# Substitutions in a minibinder for a CdiI immunity protein

The target is a CdiI immunity protein domain-containing protein from Chryseobacterium.

Target sequence: METQITEVNRIIDTYLNFEFLSAIDEGQYKETVIEFFKNMDQLKARGLDKNDEFIRFINEIYYDRSEKFEEHPVYEERIQTVFSEITEYCSPPYFWTTPLEVYLKNKWGLLVNDDI

Starting binder, the first template: QTELERQEEELEILRAELDAKLARLEELKNAGEDEEAKAFAAEVRPFKNVVEKLHNKVKFGKVREEMKQQ

Predicted structure:
């Protein structure tokens, strides 16, 4: 599913690029996490899964960006945290098998539609 | 011994400690010790965050080592 990988790449470039992700405050980061996983959830609903091609793609991006980590520990932490969730290099709950709102609440303490 | 191997050993130790802390927290909740459970949960949370960060580092450290060899 090359088109879905292209969309994943676009989502990562939009929300998780170095200039943006390293510069935003914690409130903006929490909003970014919500939007990132909302976009990924739409692809999940359209058949994206955590297969070997997807995992390899994420690991390649991680490696390509890792040269920036030495002087940018906030960026490193944020990338590692988010990428661990979509590769399942993490503990439960898992993004891939949990409804989005439950996942965000239980893993991140974030509410998507709190009283709205 | 590589830094990654050292981190893996540290992770194993810290996971065992975290598991013990989470078990203690569950005991407090089951005993109805609500104030003590709340206080202990606040102590466990930063430790859990440290363990999760180290876990992420180890996993992605392995990714970096694999990519270097290609």
């Amino acid at each position: 599913m090359e088109t879905q990988i292209t969309e994943v790449n676009r989502i990562i470039d939009t929300y998780l690029n170095f200039e943006f992700l390293s510069a935003i405050d914690e409130g903006q980061y929490k909003e970014t996490v919500i939007e990132f996983f909302k976009n990924m959830d739409q692809l999940k609903a359209r058949g994206l899964d955590k297969n070997d091609e997807f995992i390899r793609f994420i690991n390649e991006i991680y490696y390509d960006r890792s040269e920036k980590f030495e002087e940018h520990p906030v960026y490193e932490e944020r990338i590692q945290t988010v990428f661990s969730e979509i590769t399942e290099y993490c503990s439960p709950p898992y993004f891939w098998t949990t409804p989005l709102e439950v996942y965000l609440k239980n893993k991140w303490g974030l509410l998507v539609n709190d009283d709205i | 011994q590589t830094e990654l191997e050292r981190q893996e050993e540290e992770l194993e130790i810290l996971r065992a400690e975290l598991d013990a802390k989470l078990a203690r927290l569950e005991e407090l909740k089951n005993a109805g010790e609500d104030e003590e459970a709340k206080a202990f949960a606040a102590e466990v949370r930063p430790f859990k965050n440290v363990v999760e960060k180290l876990h992420n580092k180890v996993k992605f450290g392995k990714v970096r080592e694999e990519m270097k060899q290609q």

All structures here, and all judgments that binding rises, falls or holds, are computed rather than measured.

## Variant 1

Would you predict that F60I improves, impairs or maintains binding?

It is predicted to impair binding. Isoleucine replaces an aromatic ring in the binder's second helix with a smaller, branched side chain. Neither design docks reliably, so contacts cannot explain the loss.

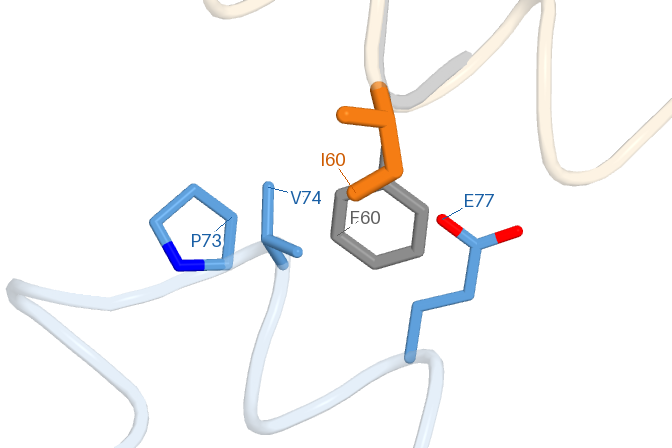
F60I near target Pro73, Val74 and Glu77, with the old binder overlaid on the new pose (old side chain gray, new orange, target residues blue). These views use one predicted model apiece and draw its polar contacts as dashes; the discussion ignores those that don't recur across predictions.

## Variant 2

What is the expected effect of A20I+R45F+M67R on binding?

It is expected to diminish binding. Binder position 20, in the first helix, gains bulk, while the second helix loses a positive charge at 45 and gains one at 67. Docking stays uncertain.

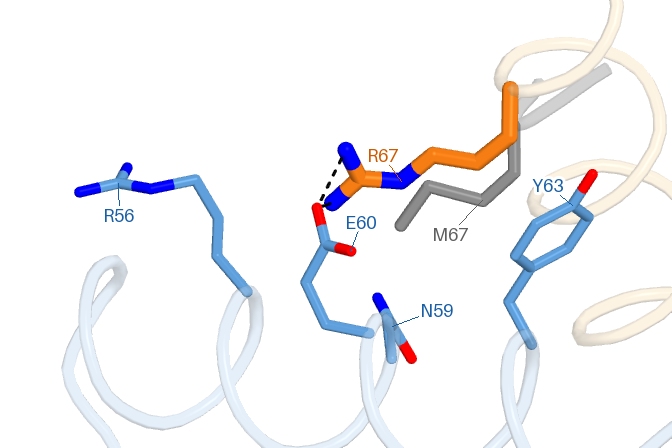
M67R with target Arg56, Asn59, Glu60 and Tyr63.

## Variant 3

Is predicted binding preserved in the T2S+A20I+M67R variant?

No, predicted binding is reduced. Binder Arg45 is retained this time, and Thr2, in the opening loop, loses a methyl group. The shared A20I and M67R fall under suspicion, but there are no dependable contacts to examine.

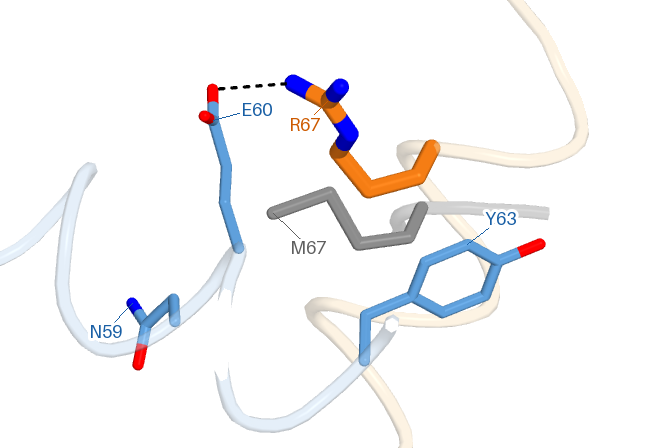
M67R with target Asn59, Glu60 and Tyr63.

## Variant 4

Is K57M predicted to improve, impair or maintain binding?

It is predicted to maintain binding. Methionine removes a charge from the binder's second helix while keeping a long, flexible side chain. The placement remains unresolved, and the template keeps Lys57.

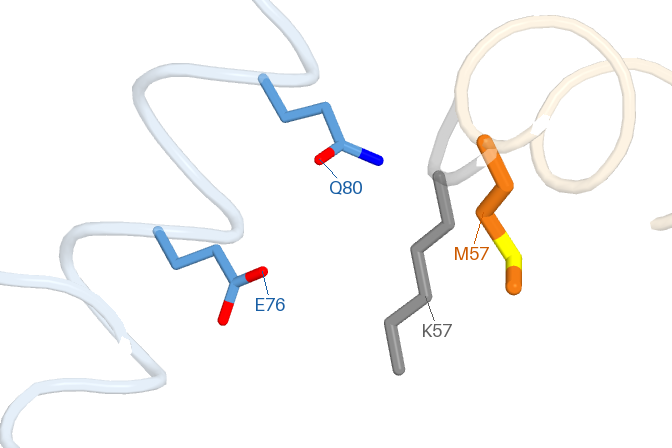
K57M with target Glu76 and Gln80.

## Variant 5

How is K53R+K59R+V63F expected to affect binding?

Weaker binding is expected. The binder's second helix keeps its positive charges and gains an aromatic ring, but still finds no convincing position on the target.

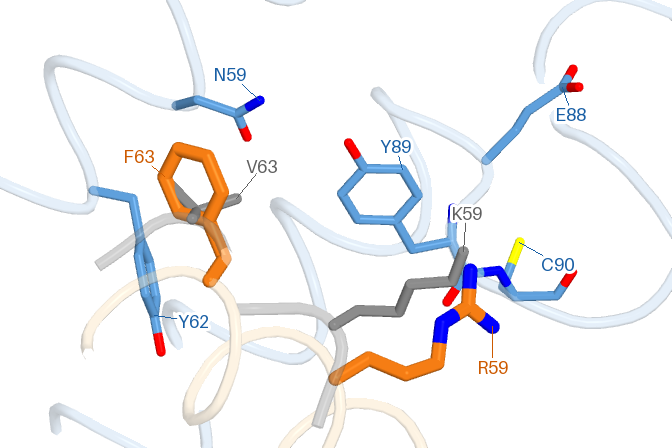
K59R and V63F with target Asn59, Tyr62, Glu88, Tyr89 and Cys90.

## Variant 6

Does K59R+F60Q+M67Y preserve modelled binding?

No, binding is predicted to fall. Binder position 59 stays positive, 60 turns polar and 67 becomes aromatic. Both replacements of Phe60 so far occur in poorer variants, though uncertain docking leaves the cause open.

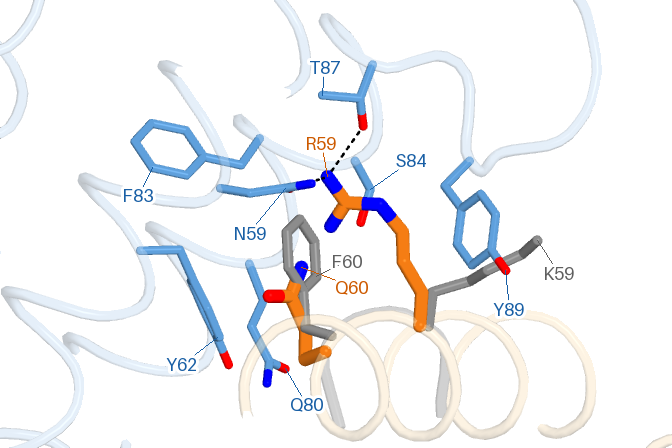
F60Q and K59R with target Tyr62, Phe83, Ser84 and Tyr89.

## Variant 7

Would you expect E52R+V63E+M67R to improve, impair or maintain binding?

It is predicted to impair binding. Along the binder's second helix, one charge is reversed and two hydrophobic side chains become charged. No trustworthy interface appears, and the starting design remains the template.

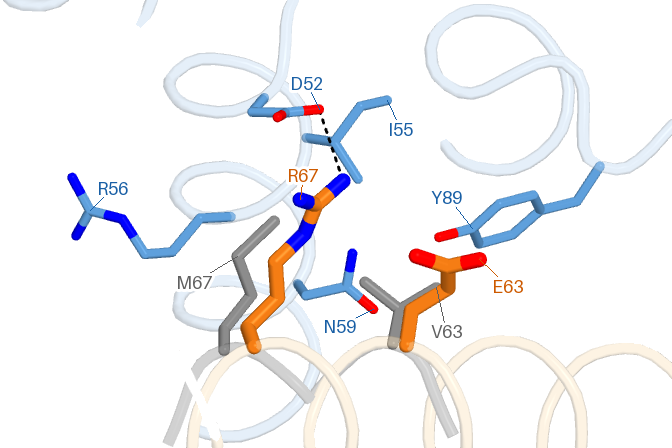
M67R and V63E near target Asp52, Arg56, Asn59 and Tyr89, with the old binder overlaid on the new pose.

## Variant 8

What effect on binding is expected from K59E?

It is expected to enhance binding. The binder now docks in a defined way, with its Glu59 resting against Tyr89 in a target loop. Binder Phe60 lies against target Tyr62, Phe83, Ser84 and Tyr89, and binder Met67 against target Asn59, Glu60 and Tyr63.

Glu59 forms no salt bridge, so the contacts do not reveal why reversing this charge helps. This variant becomes the template.

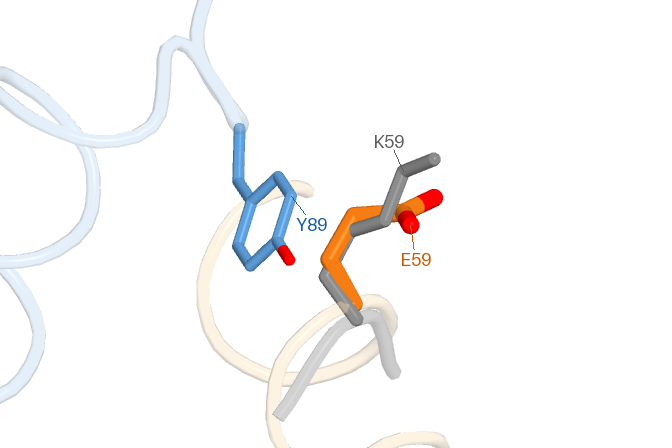
K59E with target Tyr89.

## Variant 9

Is predicted binding preserved with M67L?

No, it is predicted to weaken. Binder Met67 lies along target Asn59, Glu60 and Tyr63, and with leucine the docking becomes uncertain again. A flexible, unbranched chain may fit this helical surface better in the template's current orientation.

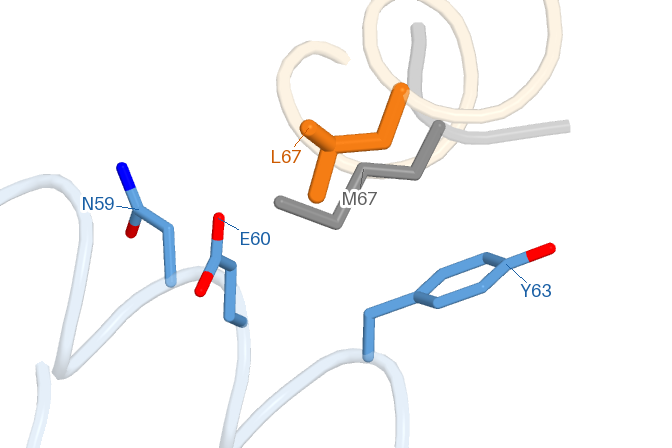
M67L with target Asn59, Glu60 and Tyr63.

## Variant 10

Is A42H+M67Q+K68I predicted to improve, impair or maintain binding?

It is predicted to impair binding. In the template, binder Ala42 makes no lasting contact, Lys68 only grazes target Tyr63, and Met67 has the most contact of the three. Polar glutamine may serve that patch poorly, but the variant cannot be placed reliably and no substitution is isolated.

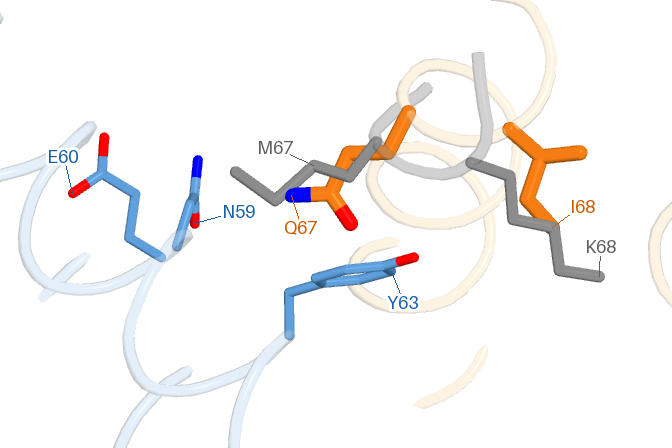
M67Q and K68I near target Asn59, Glu60 and Tyr63, with the variant overlaid on the earlier pose.

## Variant 11

What should A39S+F60M+K68R be expected to do to binding?

It is expected to diminish binding. The defined docking is lost. Binder Ala39 has no persistent target contact and K68R is conservative, so the likeliest cause is removal of the Phe60 ring from among target Tyr62, Phe83 and Tyr89.

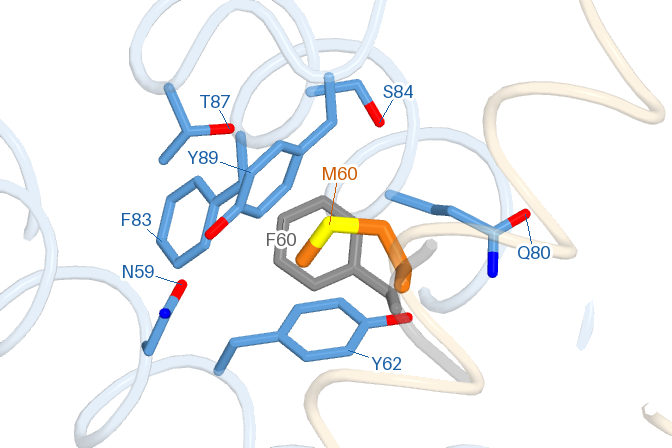
F60M with target Tyr62, Phe83, Ser84 and Tyr89.

## Variant 12

Does the M67R variant preserve modelled binding?

No, predicted binding drops. Arginine could in principle pair with target Glu60, yet the Met67 contacts give way to an unresolved interface. The patch beside target Tyr63 seems to prefer a nonpolar partner, consistent with the earlier Arg67 variants.

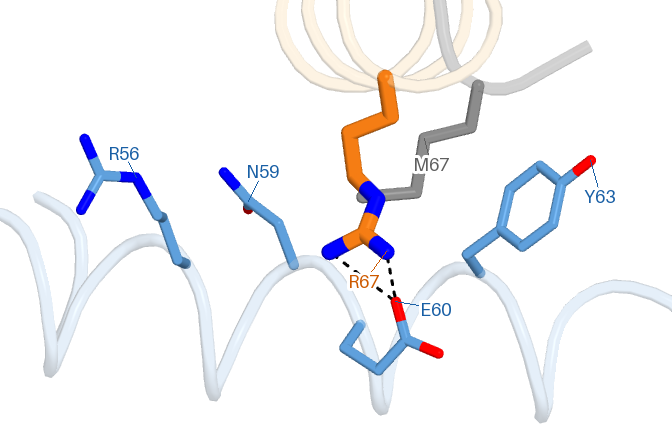
M67R with target Arg56, Asn59, Glu60 and Tyr63.

## Variant 13

Would you predict that F60V improves, impairs or maintains binding?

It is predicted to impair binding severely. Valine is hydrophobic, but probably too short to span target Tyr62, Phe83, Ser84 and Tyr89 as binder Phe60 does, and the docking is no longer dependable. The poorer isoleucine, glutamine and methionine variants also suggest that this site needs a broad ring.

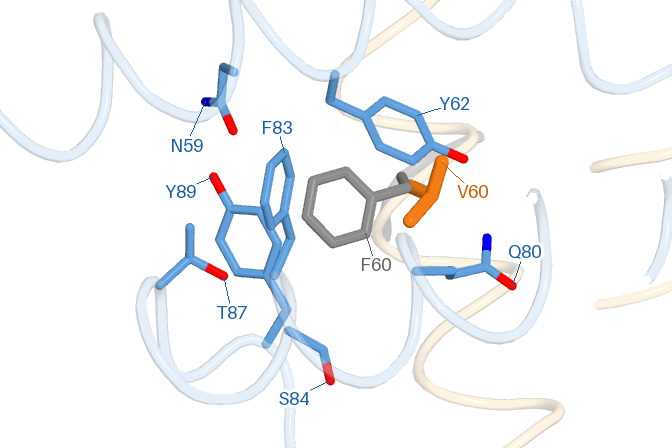
F60V near target Tyr62, Phe83, Ser84 and Tyr89, with the variant overlaid on the earlier pose.

## Variant 14

What is the expected effect of E52G+N56P+M67L on binding?

It is expected to enhance binding greatly, and the variant becomes the template. Binder Glu52 hydrogen-bonds to target Ser91 and forms a salt bridge with target Lys107, but also sits close to the like-charged target Glu85. Glycine gives up those bonds and merely brushes Ser91, which may relieve both repulsion and crowding.

Binder Pro56 trades the asparagine's hydrogen bond to target Ser84 for packing against Gln80, Ser84 and Tyr89. Binder Leu67 keeps contact with target Glu60 and Tyr63 but leaves Asn59.

The binder also shifts. Its Leu22 reaches target Pro92, its Lys48 hydrogen-bonds to that proline's backbone, and its His55 meets target Tyr89, while its Lys53 loses a salt bridge to target Glu77. Since M67L alone is unfavorable, the gain probably depends on position 52, position 56 or both.

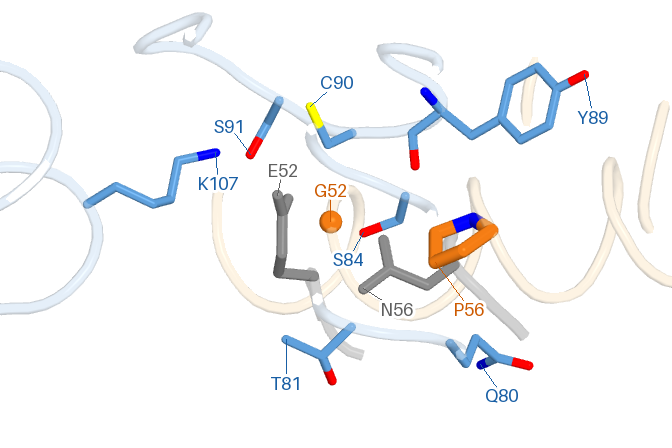
N56P and E52G with target Gln80, Ser84, Tyr89, Ser91 and Lys107.

## Variant 15

Is predicted binding preserved in the P56N+K57R+L67R variant?

No, predicted binding is sharply reduced. Binder Asn56 makes hydrogen bonds to the backbone of target Gln80 and Tyr89, but lacks proline's packing on Tyr89. Binder Arg57 loses the lysine's slight contact with target Gln80, and binder Arg67 retains target Tyr63 but not Glu60.

Elsewhere, binder Lys48 gains contact with target Ser91, but binder Leu22 leaves target Pro92 and binder Phe60 leaves target Gln80. The lost packing may outweigh the new bonds. Arg67 is suspect again, though it is not isolated here.

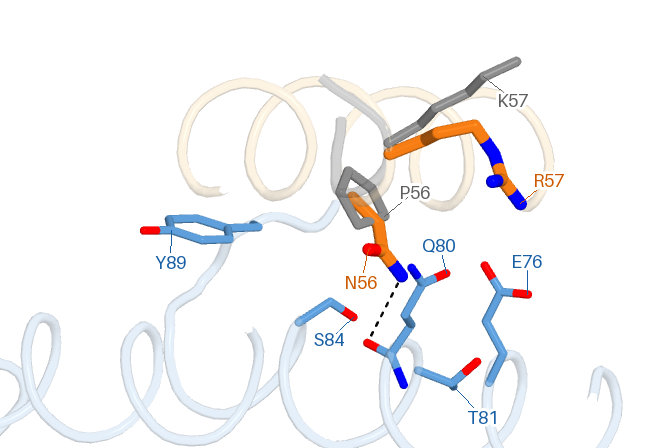
P56N and K57R with target Glu76, Gln80, Ser84 and Tyr89.

## Variant 16

Is E12V+P56T+R64Y predicted to improve, impair or maintain binding?

It is predicted to improve binding, and the variant becomes the template. Binder Thr56 keeps proline's packing on target Gln80 and Ser84, and replaces its packing on Tyr89 with hydrogen bonds to that residue's backbone. One is between the two backbones, but Asn56 makes that bond too, so threonine's compact shape and hydroxyl may matter more.

Binder Tyr64 contacts only target Tyr63, whereas arginine also reaches Tyr62 and Ser66. Binder Lys68 now settles against that same Tyr63, while binder Lys48 and Gly52 engage target Ser91. Position 12, in the binder's first helix, has no lasting contact before or after. The credit cannot be divided among the substitutions.

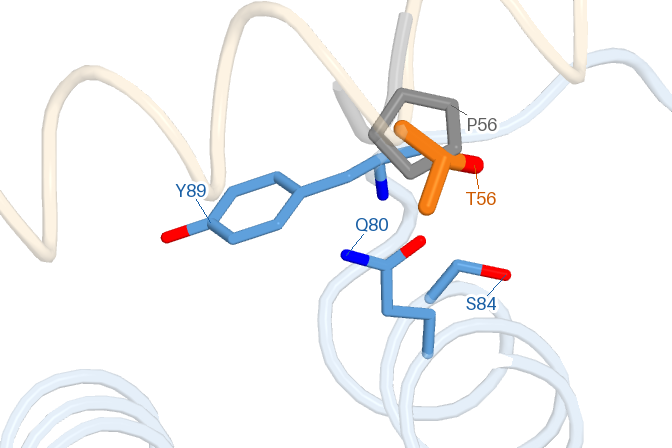
P56T with target Gln80, Ser84 and Tyr89.

## The best design and what the target favors

Variant 16 is the best overall. It carries E12V+E52G+N56T+K59E+R64Y+M67L relative to the start, has a confidently modelled interface and is predicted to bind far better.

Final sequence: QTELERQEEELVILRAELDAKLARLEELKNAGEDEEAKAFAAEVRPFKNVVGKLHTKVEFGKVYEELKQQ

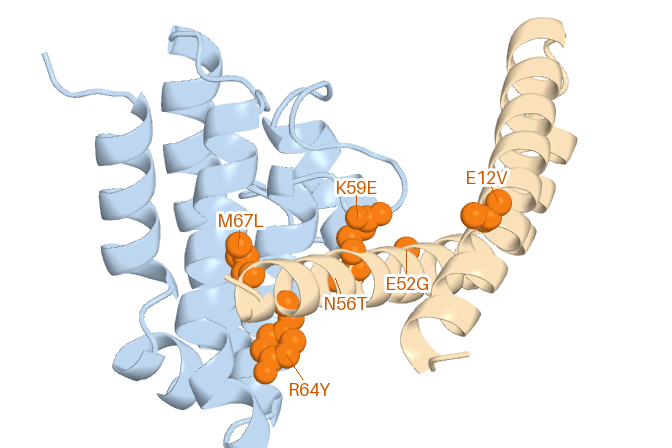
The whole final complex, with the target pale blue, the binder pale orange and side chains that differ from the start as orange spheres.

The predictions favor a binder helix anchored by an aromatic ring at position 60, where phenylalanine meets target Tyr62, Gln80, Phe83, Ser84 and Tyr89. Along the target loop from Tyr89 to Pro92, they favor glutamate over lysine at binder position 59 and, within combinations, glycine at 52 and a compact threonine or proline at 56. Binder Lys48 and His55 add hydrogen bonds to that loop's backbone, and Leu22 covers its Pro92.

Around target Asn59, Glu60 and Tyr63, the favored surface is largely nonpolar, formed by binder Val63, Tyr64 and Leu67, with Lys68 alongside. Leucine at 67 fares well only together with the substitutions at 52 and 56.

The predictions argue against nonaromatic replacements at binder position 60, arginine at 67 and, less certainly, glutamine at 67 or an acidic side chain at 52 beside target Glu85.